# Changing a minibinder against GarA

The target is the glycogen accumulation regulator GarA from Thermoflexus: MPERNSPEWETSGEPPIPEAERWHTAPLAEGETGLEEPLPATPAALLRLRIAHTGRTVEVRSHQVCEIGRSDPHLGLVPDLDLSQEGPEAIWVSRRHARIFYHDGHFYIEDLGSTNGTYLNNKRLVSGLPYALQDGDELRFGRIIAHVHIE

The starting design is a 94-residue minibinder: MSVEEIVRELMSFSEEEQERLREFVRERARRGIPIPREEEEGRQIMEDIFAGRLPPDLIRMALRNPERREELARAFEALGEMLREFRREERRRQ

The two are predicted to dock like this:
């Protein structure tokens, strides 16, 4: 029996590094060539969304682009933040509703052409434009309210 | 007038200039019967710029996105037209 493959951990299928640990390993994953510049990324940048209805908290890290929406199993669509789990109001969320991303030291939110809109502090966003997020902001995806905390 | 020039100019407005532009936009809206969508989006963009929420560099990149490029370009064109008209009126008052 060949034992040279020591696979106890190899086949676990364990999820890889937890999202929290990824903050420190991929600081400028987006490094878009057209953006040039930038000042050094803020280390350990983290945004938390707390869904008002359920109290669920979701983390977005500086190396991620977080697509927000409602899953559609018939099309195989699963957003990074799947609001289908947030109860009956999820019907007002588009499959590709919004995205959150990090750039040059700040988090931004962009509406992706949602049917019922993305709102920042009760103001509807113009789809396709990136809006800077601040600690304490309130977001609404259709009818689902989330509170932003940036540390 | 480019999008970046529009944003940069609006970001340079003093609070008094911002308020004069808001009044100009309100007066223009009172005279219009239905407000075109691009003009209404232009007003929204104006206020978002004054709130410090829209960085010029990222707006320029957003306009490369084909999904929204046409509508955004029309909104910025409408905003640029309003800004030019506002500047004409400001000169007439002097």
């Amino acid at each position: 029996m060949p034992e040279r493959n020591s696979p106890e951990w190899e086949t676990s299928g364990e999820p890889p590094i937890p999202e929290a640990e990824r903050w420190h390993t991929a600081p400028l994953a987006e490094g878009e060539t057209g953006l040039e510049e930038p000042l050094p990324a803020t280390p350990a940048a983290l945004l938390r969304l707390r869904i008002a209805h359920t109290g669920r908290t979701v983390e977005v890290r500086s190396h991620q682009v977080c697509e927000i929406g409602r899953s559609d199993p018939h099309l195989g669509l699963v957003p990074d933040l799947d609001l289908s789990q947030e109860g009956p109001e999820a019907i007002w969320v588009s499959r590709r509703h919004a995205r959150i991303f990090y750039h040059d030291g700040h988090f931004y939110i962009e509406d992706l052409g949602s049917t019922n809109g993305t709102y920042l502090n009760n103001k509807r966003l113009v789809s396709g434009l990136p809006y800077a997020l601040q600690d304490g902001d309130e977001l609404r995806f259709g009818r689902i309210i989330a509170h932003v905390h940036i540390e | 007038m480019s999008v970046e020039e529009i944003v940069r100019e609006l970001m340079s407005f003093s609070e008094e200039e911002q308020e004069r532009l808001r009044e100009f936009v309100r007066e223009r809206a009172r005279r219009g019967i239905p407000i075109p969508r691009e003009e209404e989006e232009g007003r929204q963009i104006m206020e978002d710029i004054f709130a410090g929420r829209l960085p010029p560099d990222l707006i320029r990149m957003a306009l490369r996105n084909p999904e929204r490029r046409e509508e955004l370009a029309r909104a910025f064109e409408a905003l640029g037209e309003m800004l030019r008209e506002f500047r004409r009126e400001e000169r007439r008052r002097q």

The site spans strands and loops of GarA. Its loop residues V126, L129, P130 and Y131 offer a largely nonpolar surface, flanked by H103 and Y108 on strands and by the polar Q134 and D137. The binder meets it with helices 3, 4 and 5 and the loops between them.

No experiment stands behind these structures or binding outcomes; all are predictions. Each mutant is made from, and compared with, the best design so far, called the baseline. Changed positions always belong to the binder.

## E to R at position 40

Binder E40, in helix 3, has no lasting contact with GarA. Does changing it to R damage the modelled interface?

Prediction: Yes, binding is expected to suffer greatly. R40 also finds no partner, but the binder shifts: its M61 meets target W23 and its I59 leaves target L129. The charge reversal may act indirectly, as no contact at position 40 explains the loss.

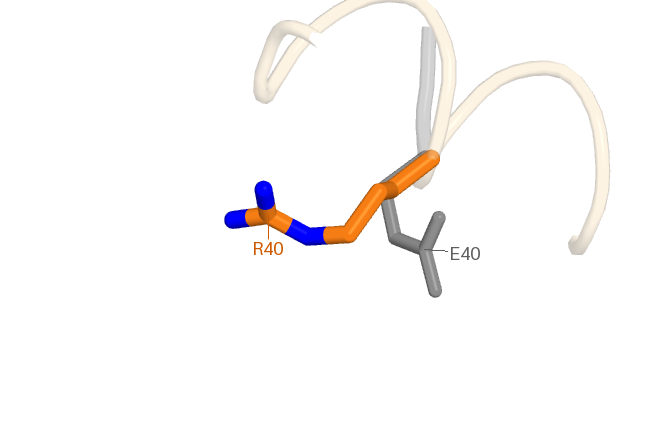
E to R at position 40, with the old side chain gray and the new one orange; target residues, blue in close-ups, are too distant to appear here. The close-ups each come from a single predicted structure, whose polar contacts are dashed; the text goes by what most predictions agree on, which may be fewer bonds.

## R to F at position 53 and L to Y at position 54

Binder loop residue R53 lies against target L120 and Q134, hydrogen-bonds to Q134 and the A132 backbone, and forms a salt bridge with D137. Its neighbor L54 rests on target L129 and Y131. Could F53 with Y54 weaken the predicted interaction?

Prediction: Yes, it likely weakens it severely. No reliable bound arrangement emerges. F cannot supply arginine's charge or side-chain hydrogen bonds, and Y may fit poorly, but the two effects are not separated here.

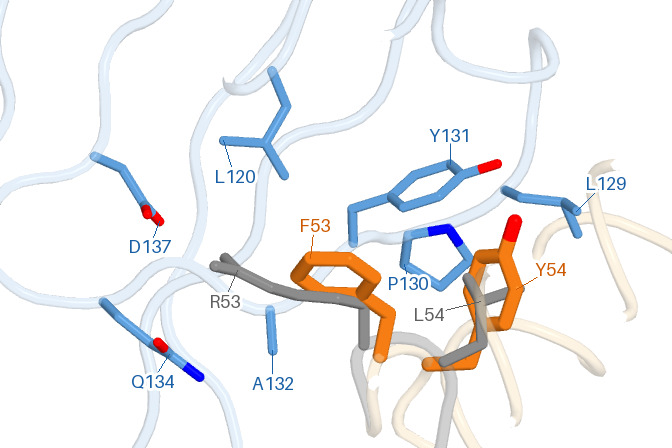
R to F at position 53 and L to Y at position 54, overlaid on the baseline pose near target L129, Y131, Q134 and D137.

## L to F at position 54

This mutant changes only binder L54, which touches target L129 and Y131. With F there, does it lose or gain predicted affinity?

Prediction: It loses a great deal of computed affinity, and its placement on GarA becomes uncertain. Since both side chains are hydrophobic, shape probably matters: a broad, rigid ring may not fit where branched leucine does.

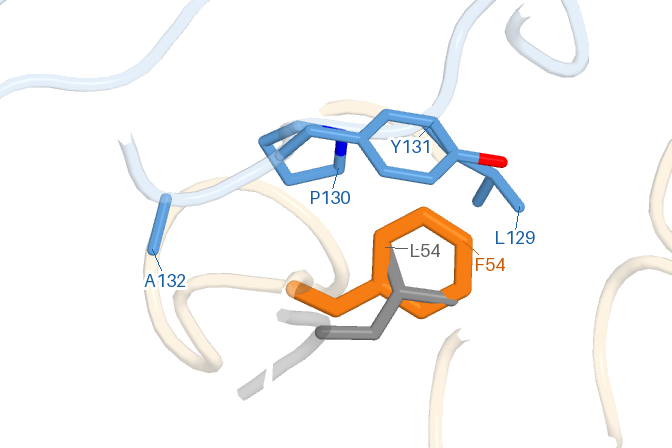
L to F at position 54, overlaid on the baseline pose beside target L129, P130, Y131 and A132.

## R to I at position 53 and L to Y at position 54

Binder R53 bonds with target A132, Q134 and D137, while binder L54 covers target L129 and Y131. Is the version with I53 and Y54 expected to bind better than the baseline?

Prediction: No, it is modelled as a much poorer binder, with no dependable pose. Isoleucine cannot replace arginine's polar side-chain contacts, although the ring at position 54 might be enough to cause the loss.

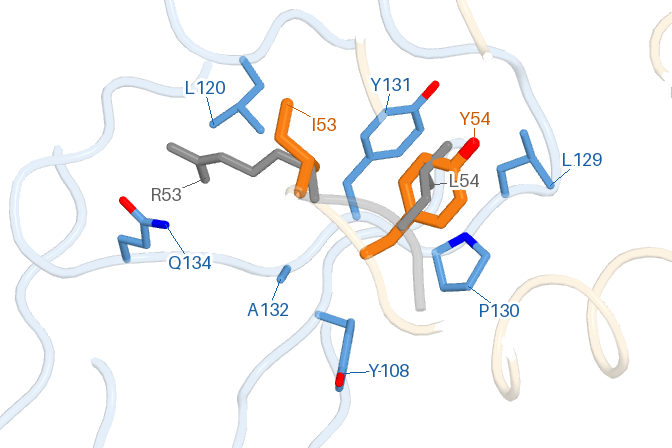
R to I at position 53 and L to Y at position 54, overlaid on the baseline pose near target L120, L129, Y131 and Q134.

## I to W at position 45 and E to V at position 47

In helix 3, binder I45 leans on target L129, and binder E47 grazes target K123. Do W45 and V47 damage the modelled interface?

Prediction: Yes, binding is expected to suffer badly, and the mutant cannot be placed with confidence. Tryptophan may crowd target L129, while valine removes a charge and suits helices less well. Either could be responsible.

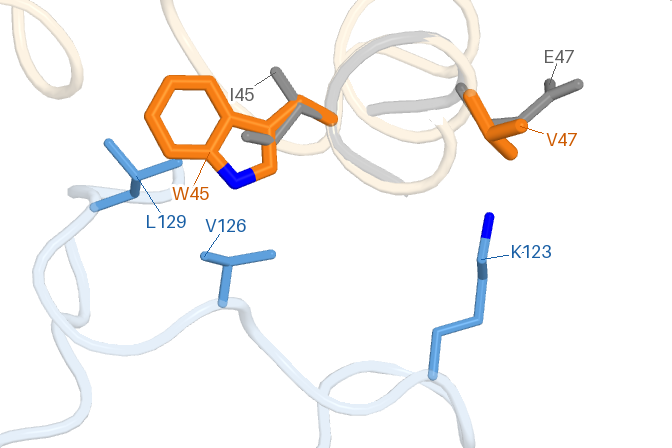
I to W at position 45 and E to V at position 47, overlaid on the baseline pose with target K123, V126 and L129.

## E to I at position 41 and M to A at position 46

Also in helix 3, binder E41 only brushes target V126, and binder M46 has no persistent target partner. Could I41 with A46 weaken the predicted interaction?

Prediction: Unlikely; the pair is expected to strengthen it, and both changes enter the baseline. I41 now nestles against target V126, although binder I59 leaves target L129 and binder R68 loses its hydrogen bond to the target S127 backbone. Matching valine with a nonpolar neighbor plausibly helps, but neither change is tested alone.

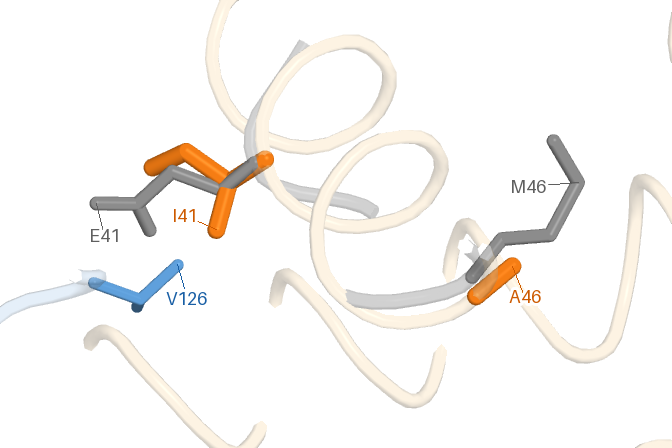
E to I at position 41 and M to A at position 46, with target V126.

## R to W at position 53 and L to Y at position 54

In the new baseline, binder R53 still bonds with target A132, Q134 and D137, and binder L54 still meets target L129 and Y131. Does a mutant with W53 and Y54 lose or gain predicted affinity?

Prediction: Its computed affinity falls steeply. The binder moves, W53 touches only target Y131, and Y54 has no stable partner. A salt bridge gained between binder E67 and target R96 apparently cannot offset the loop's lost bonds and packing.

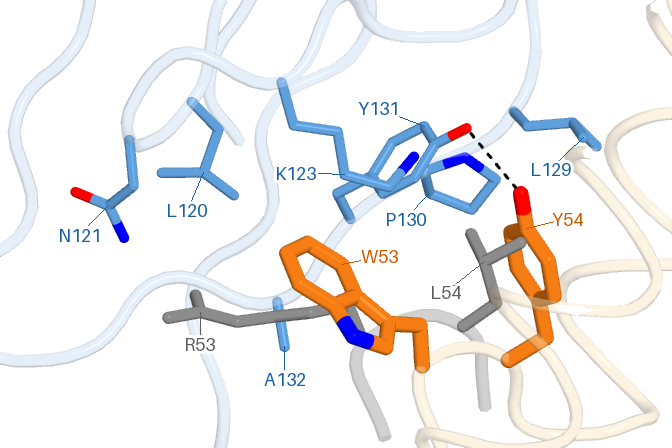
R to W at position 53 and L to Y at position 54, near target L120, L129, Y131 and A132.

## L to M at position 58

Binder L58, in helix 4, sits against target H103, Y108 and P130. Is the M58 version expected to bind better than the baseline?

Prediction: Yes, it is modelled as a much better binder and becomes the baseline. M58 keeps those partners and also reaches target F101, while the pose adjusts and binder A62 meets target L129. Methionine's longer, flexible side chain probably follows this aromatic patch more closely, and sulfur pairs well with rings.

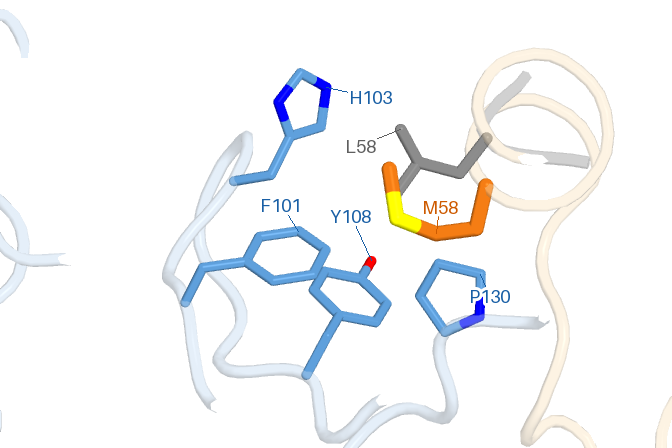
L to M at position 58, among target F101, H103, Y108 and P130.

## R to K at position 88

Binder R88, in helix 5, makes no sustained contact with GarA. Does changing it to K damage the modelled interface?

Prediction: No, binding is expected to hold, and the baseline stays. The pose moves, but K88 gains no steady partner. Exchanging positive side chains outside the interface probably matters little.

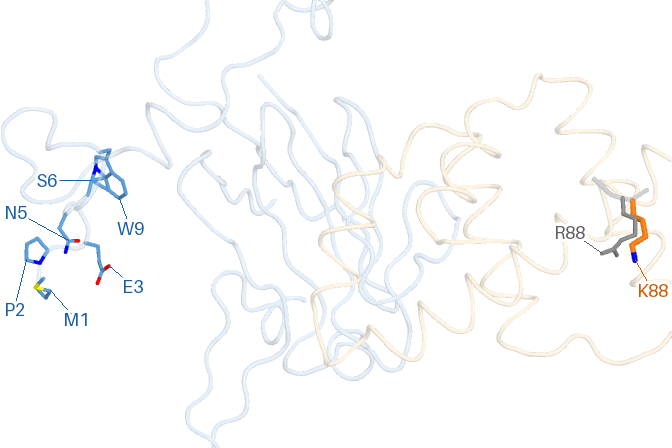
R to K at position 88, with target M1, P2, E3, N5, S6 and W9.

## R to E at position 88

This mutant reverses the charge of binder R88, which has no regular target partner. Could E88 weaken the predicted interaction?

Prediction: Unlikely; computed binding stays similar, and the change is not kept. E88 remains unengaged despite a shift in pose. Together with the lysine result, this suggests that charge here is unimportant.

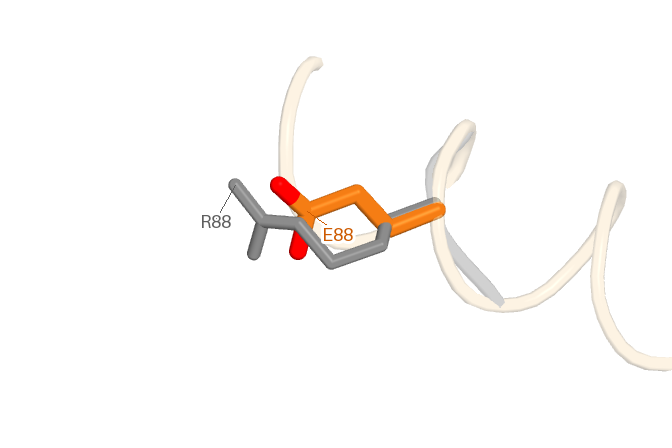
R to E at position 88, with no target residue near enough to draw.

## I to V at position 41

Binder I41 rests against target V126. Does shortening it to V lose or gain predicted affinity?

Prediction: Neither gain nor loss is computed, so I41 stays. V41 still reaches target V126 in a shifted pose, suggesting that either branched nonpolar side chain serves this contact.

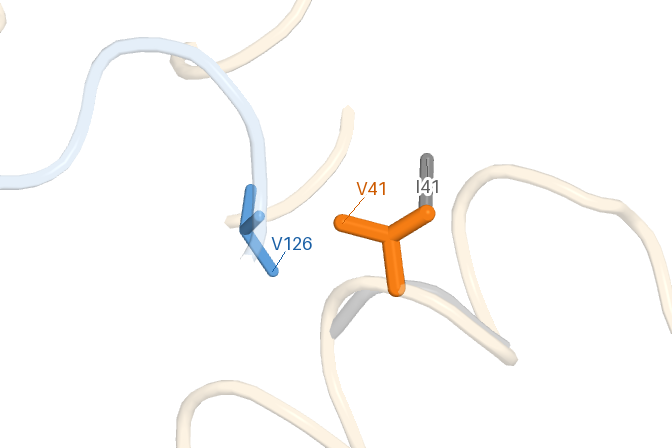
I to V at position 41, beside target V126.

## P to L at position 56 and R to A at position 60

In helix 4, binder P56 has no lasting target contact, and binder R60 just skims target A20. Is the version with L56 and A60 expected to bind better?

Prediction: No, it is modelled as on par with the baseline, which stands. Neither new residue engages GarA steadily, so both positions probably lie outside the working surface.

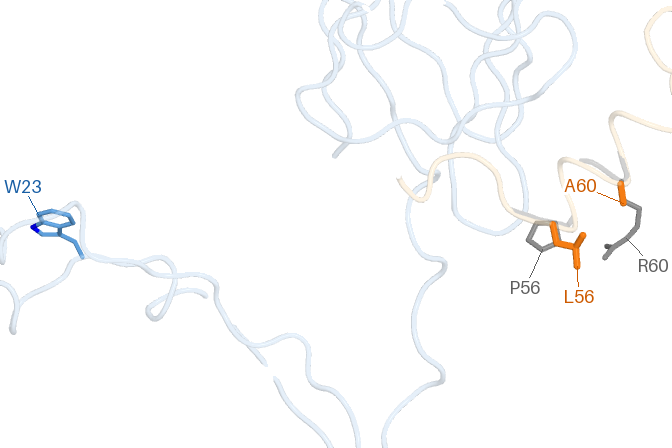
P to L at position 56 and R to A at position 60, with target W23.

## V to G at position 3 and L to Y at position 72

Binder V3, in helix 1, has no stable target partner, while L72, in helix 5, touches target L129. Do G3 and Y72 damage the modelled interface?

Prediction: Yes, binding is expected to suffer heavily. Y72 lies along target S127, G128 and L129 and hydrogen-bonds to the S127 backbone, but the binder shifts and its A62 leaves target L129. The larger ring may displace useful packing, or glycine may loosen helix 1; this mutant cannot distinguish them.

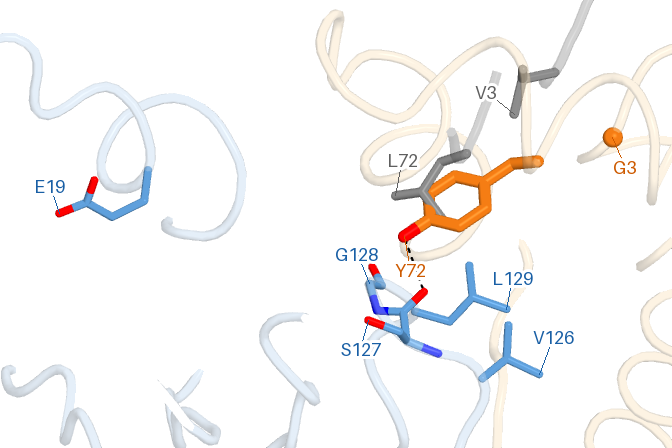
V to G at position 3 and L to Y at position 72, with target E19, V126, S127, G128 and L129.

## S to K at position 2 and V to K at position 3

Binder S2 and V3, where the opening loop enters helix 1, have no persistent contact with GarA. Could K at both positions weaken the predicted interaction?

Prediction: Yes, it likely weakens it. Neither lysine finds a steady partner, and binder R68 no longer rests on target S127. Added positive charge may disfavor the start of the helix, but the contacts give no direct explanation.

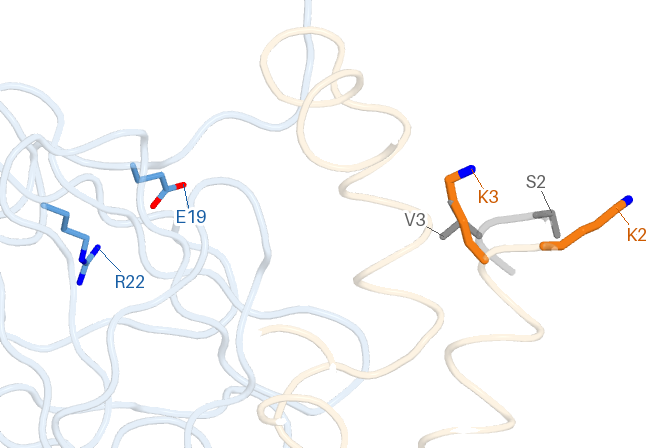
S to K at position 2 and V to K at position 3, with target E19 and R22.

## R to L at position 64

Binder R64, in helix 4, has no consistent target contact. Does the L64 mutant lose or gain predicted affinity?

Prediction: Computed affinity is about level, and the baseline is retained. L64 is likewise unengaged, so its added nonpolar surface presumably has nothing to settle against.

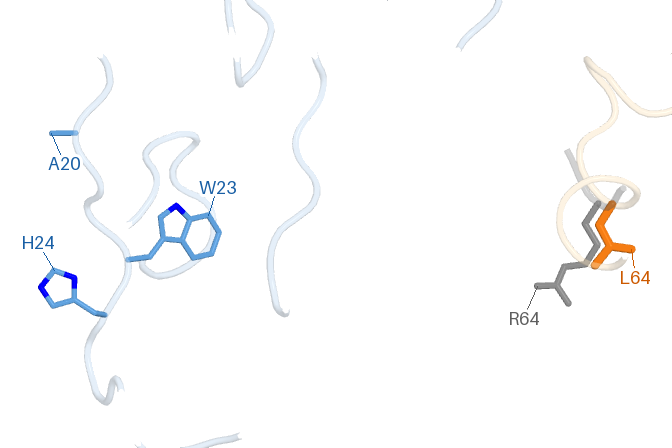
R to L at position 64, near target A20, W23 and H24.

## R to E at position 60 and R to V at position 69

Binder R60 lightly brushes target A20, and binder R69, in helix 5, has no steady target partner. Is the version with E60 and V69 expected to bind better?

Prediction: No, modelled binding is comparable, and neither change is adopted. Neither replacement holds a target contact, suggesting that these arginines contribute little to the interface.

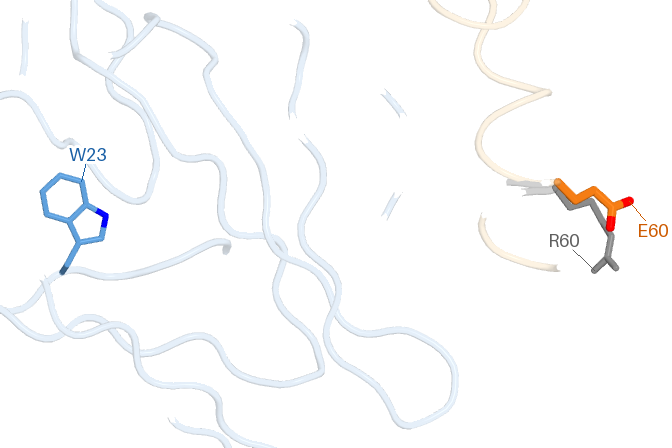
R to E at position 60, with target W23.

## M to L at position 58 and R to E at position 60

Binder M58 contacts target F101, H103, Y108 and P130, while binder R60 grazes target A20. Do L58 and E60 damage the modelled interface?

Prediction: Yes, binding is expected to drop sharply. L58 misses target F101, E60 has no stable partner, and binder A62 leaves target L129 as the pose shifts. Position 58 is the likelier cause, since this undoes a large predicted gain and E60 is tolerated alongside V69.

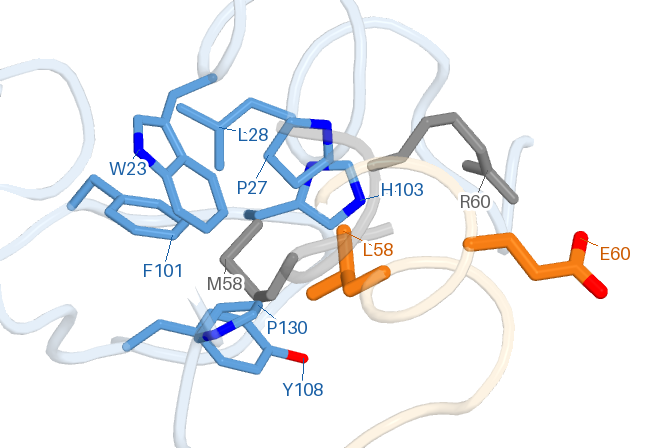
M to L at position 58 and R to E at position 60, with target W23, F101, H103, Y108 and P130.

## The resulting design

The best design carries E to I at position 41, M to A at position 46 and L to M at position 58. It is predicted to bind far better than the start, with a confidently modelled interface.

Its sequence is: MSVEEIVRELMSFSEEEQERLREFVRERARRGIPIPREEEIGRQIAEDIFAGRLPPDMIRMALRNPERREELARAFEALGEMLREFRREERRRQ

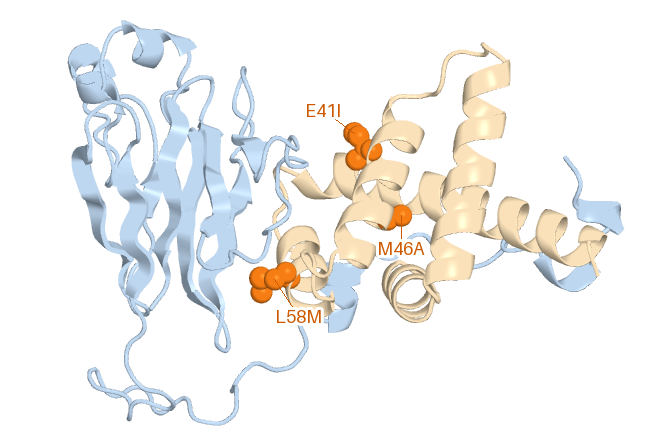
The final complex, with the target pale blue, the binder pale orange and side chains that differ from the start as orange spheres.

## What GarA wants from a binder

The predictions favor nonpolar side chains of the right shape. The clearest case is binder position 58, where M reaches across target F101, H103, Y108 and P130 and outperforms L. At position 41, I or V suits target V126, though the gain over E is seen only together with A46. Binder I45, L54, A62 and L72 gather around target L129.

They also favor keeping the polar contacts beside this packing. Binder R53 links to target A132, Q134 and D137, although it is never changed alone. Binder D48, which is untested, pairs with target K123 and Y131 in the final model.

The predictions disfavor aromatic replacements around target L129: F54 fares much worse alone, as does every combination containing W45, Y54 or Y72. The changes tried at positions 56, 60, 64, 69 and 88 bring no predicted gain. Even so, lacking a contact does not make a position safe to change, since R40 and the lysine pair at positions 2 and 3 both lower predicted binding.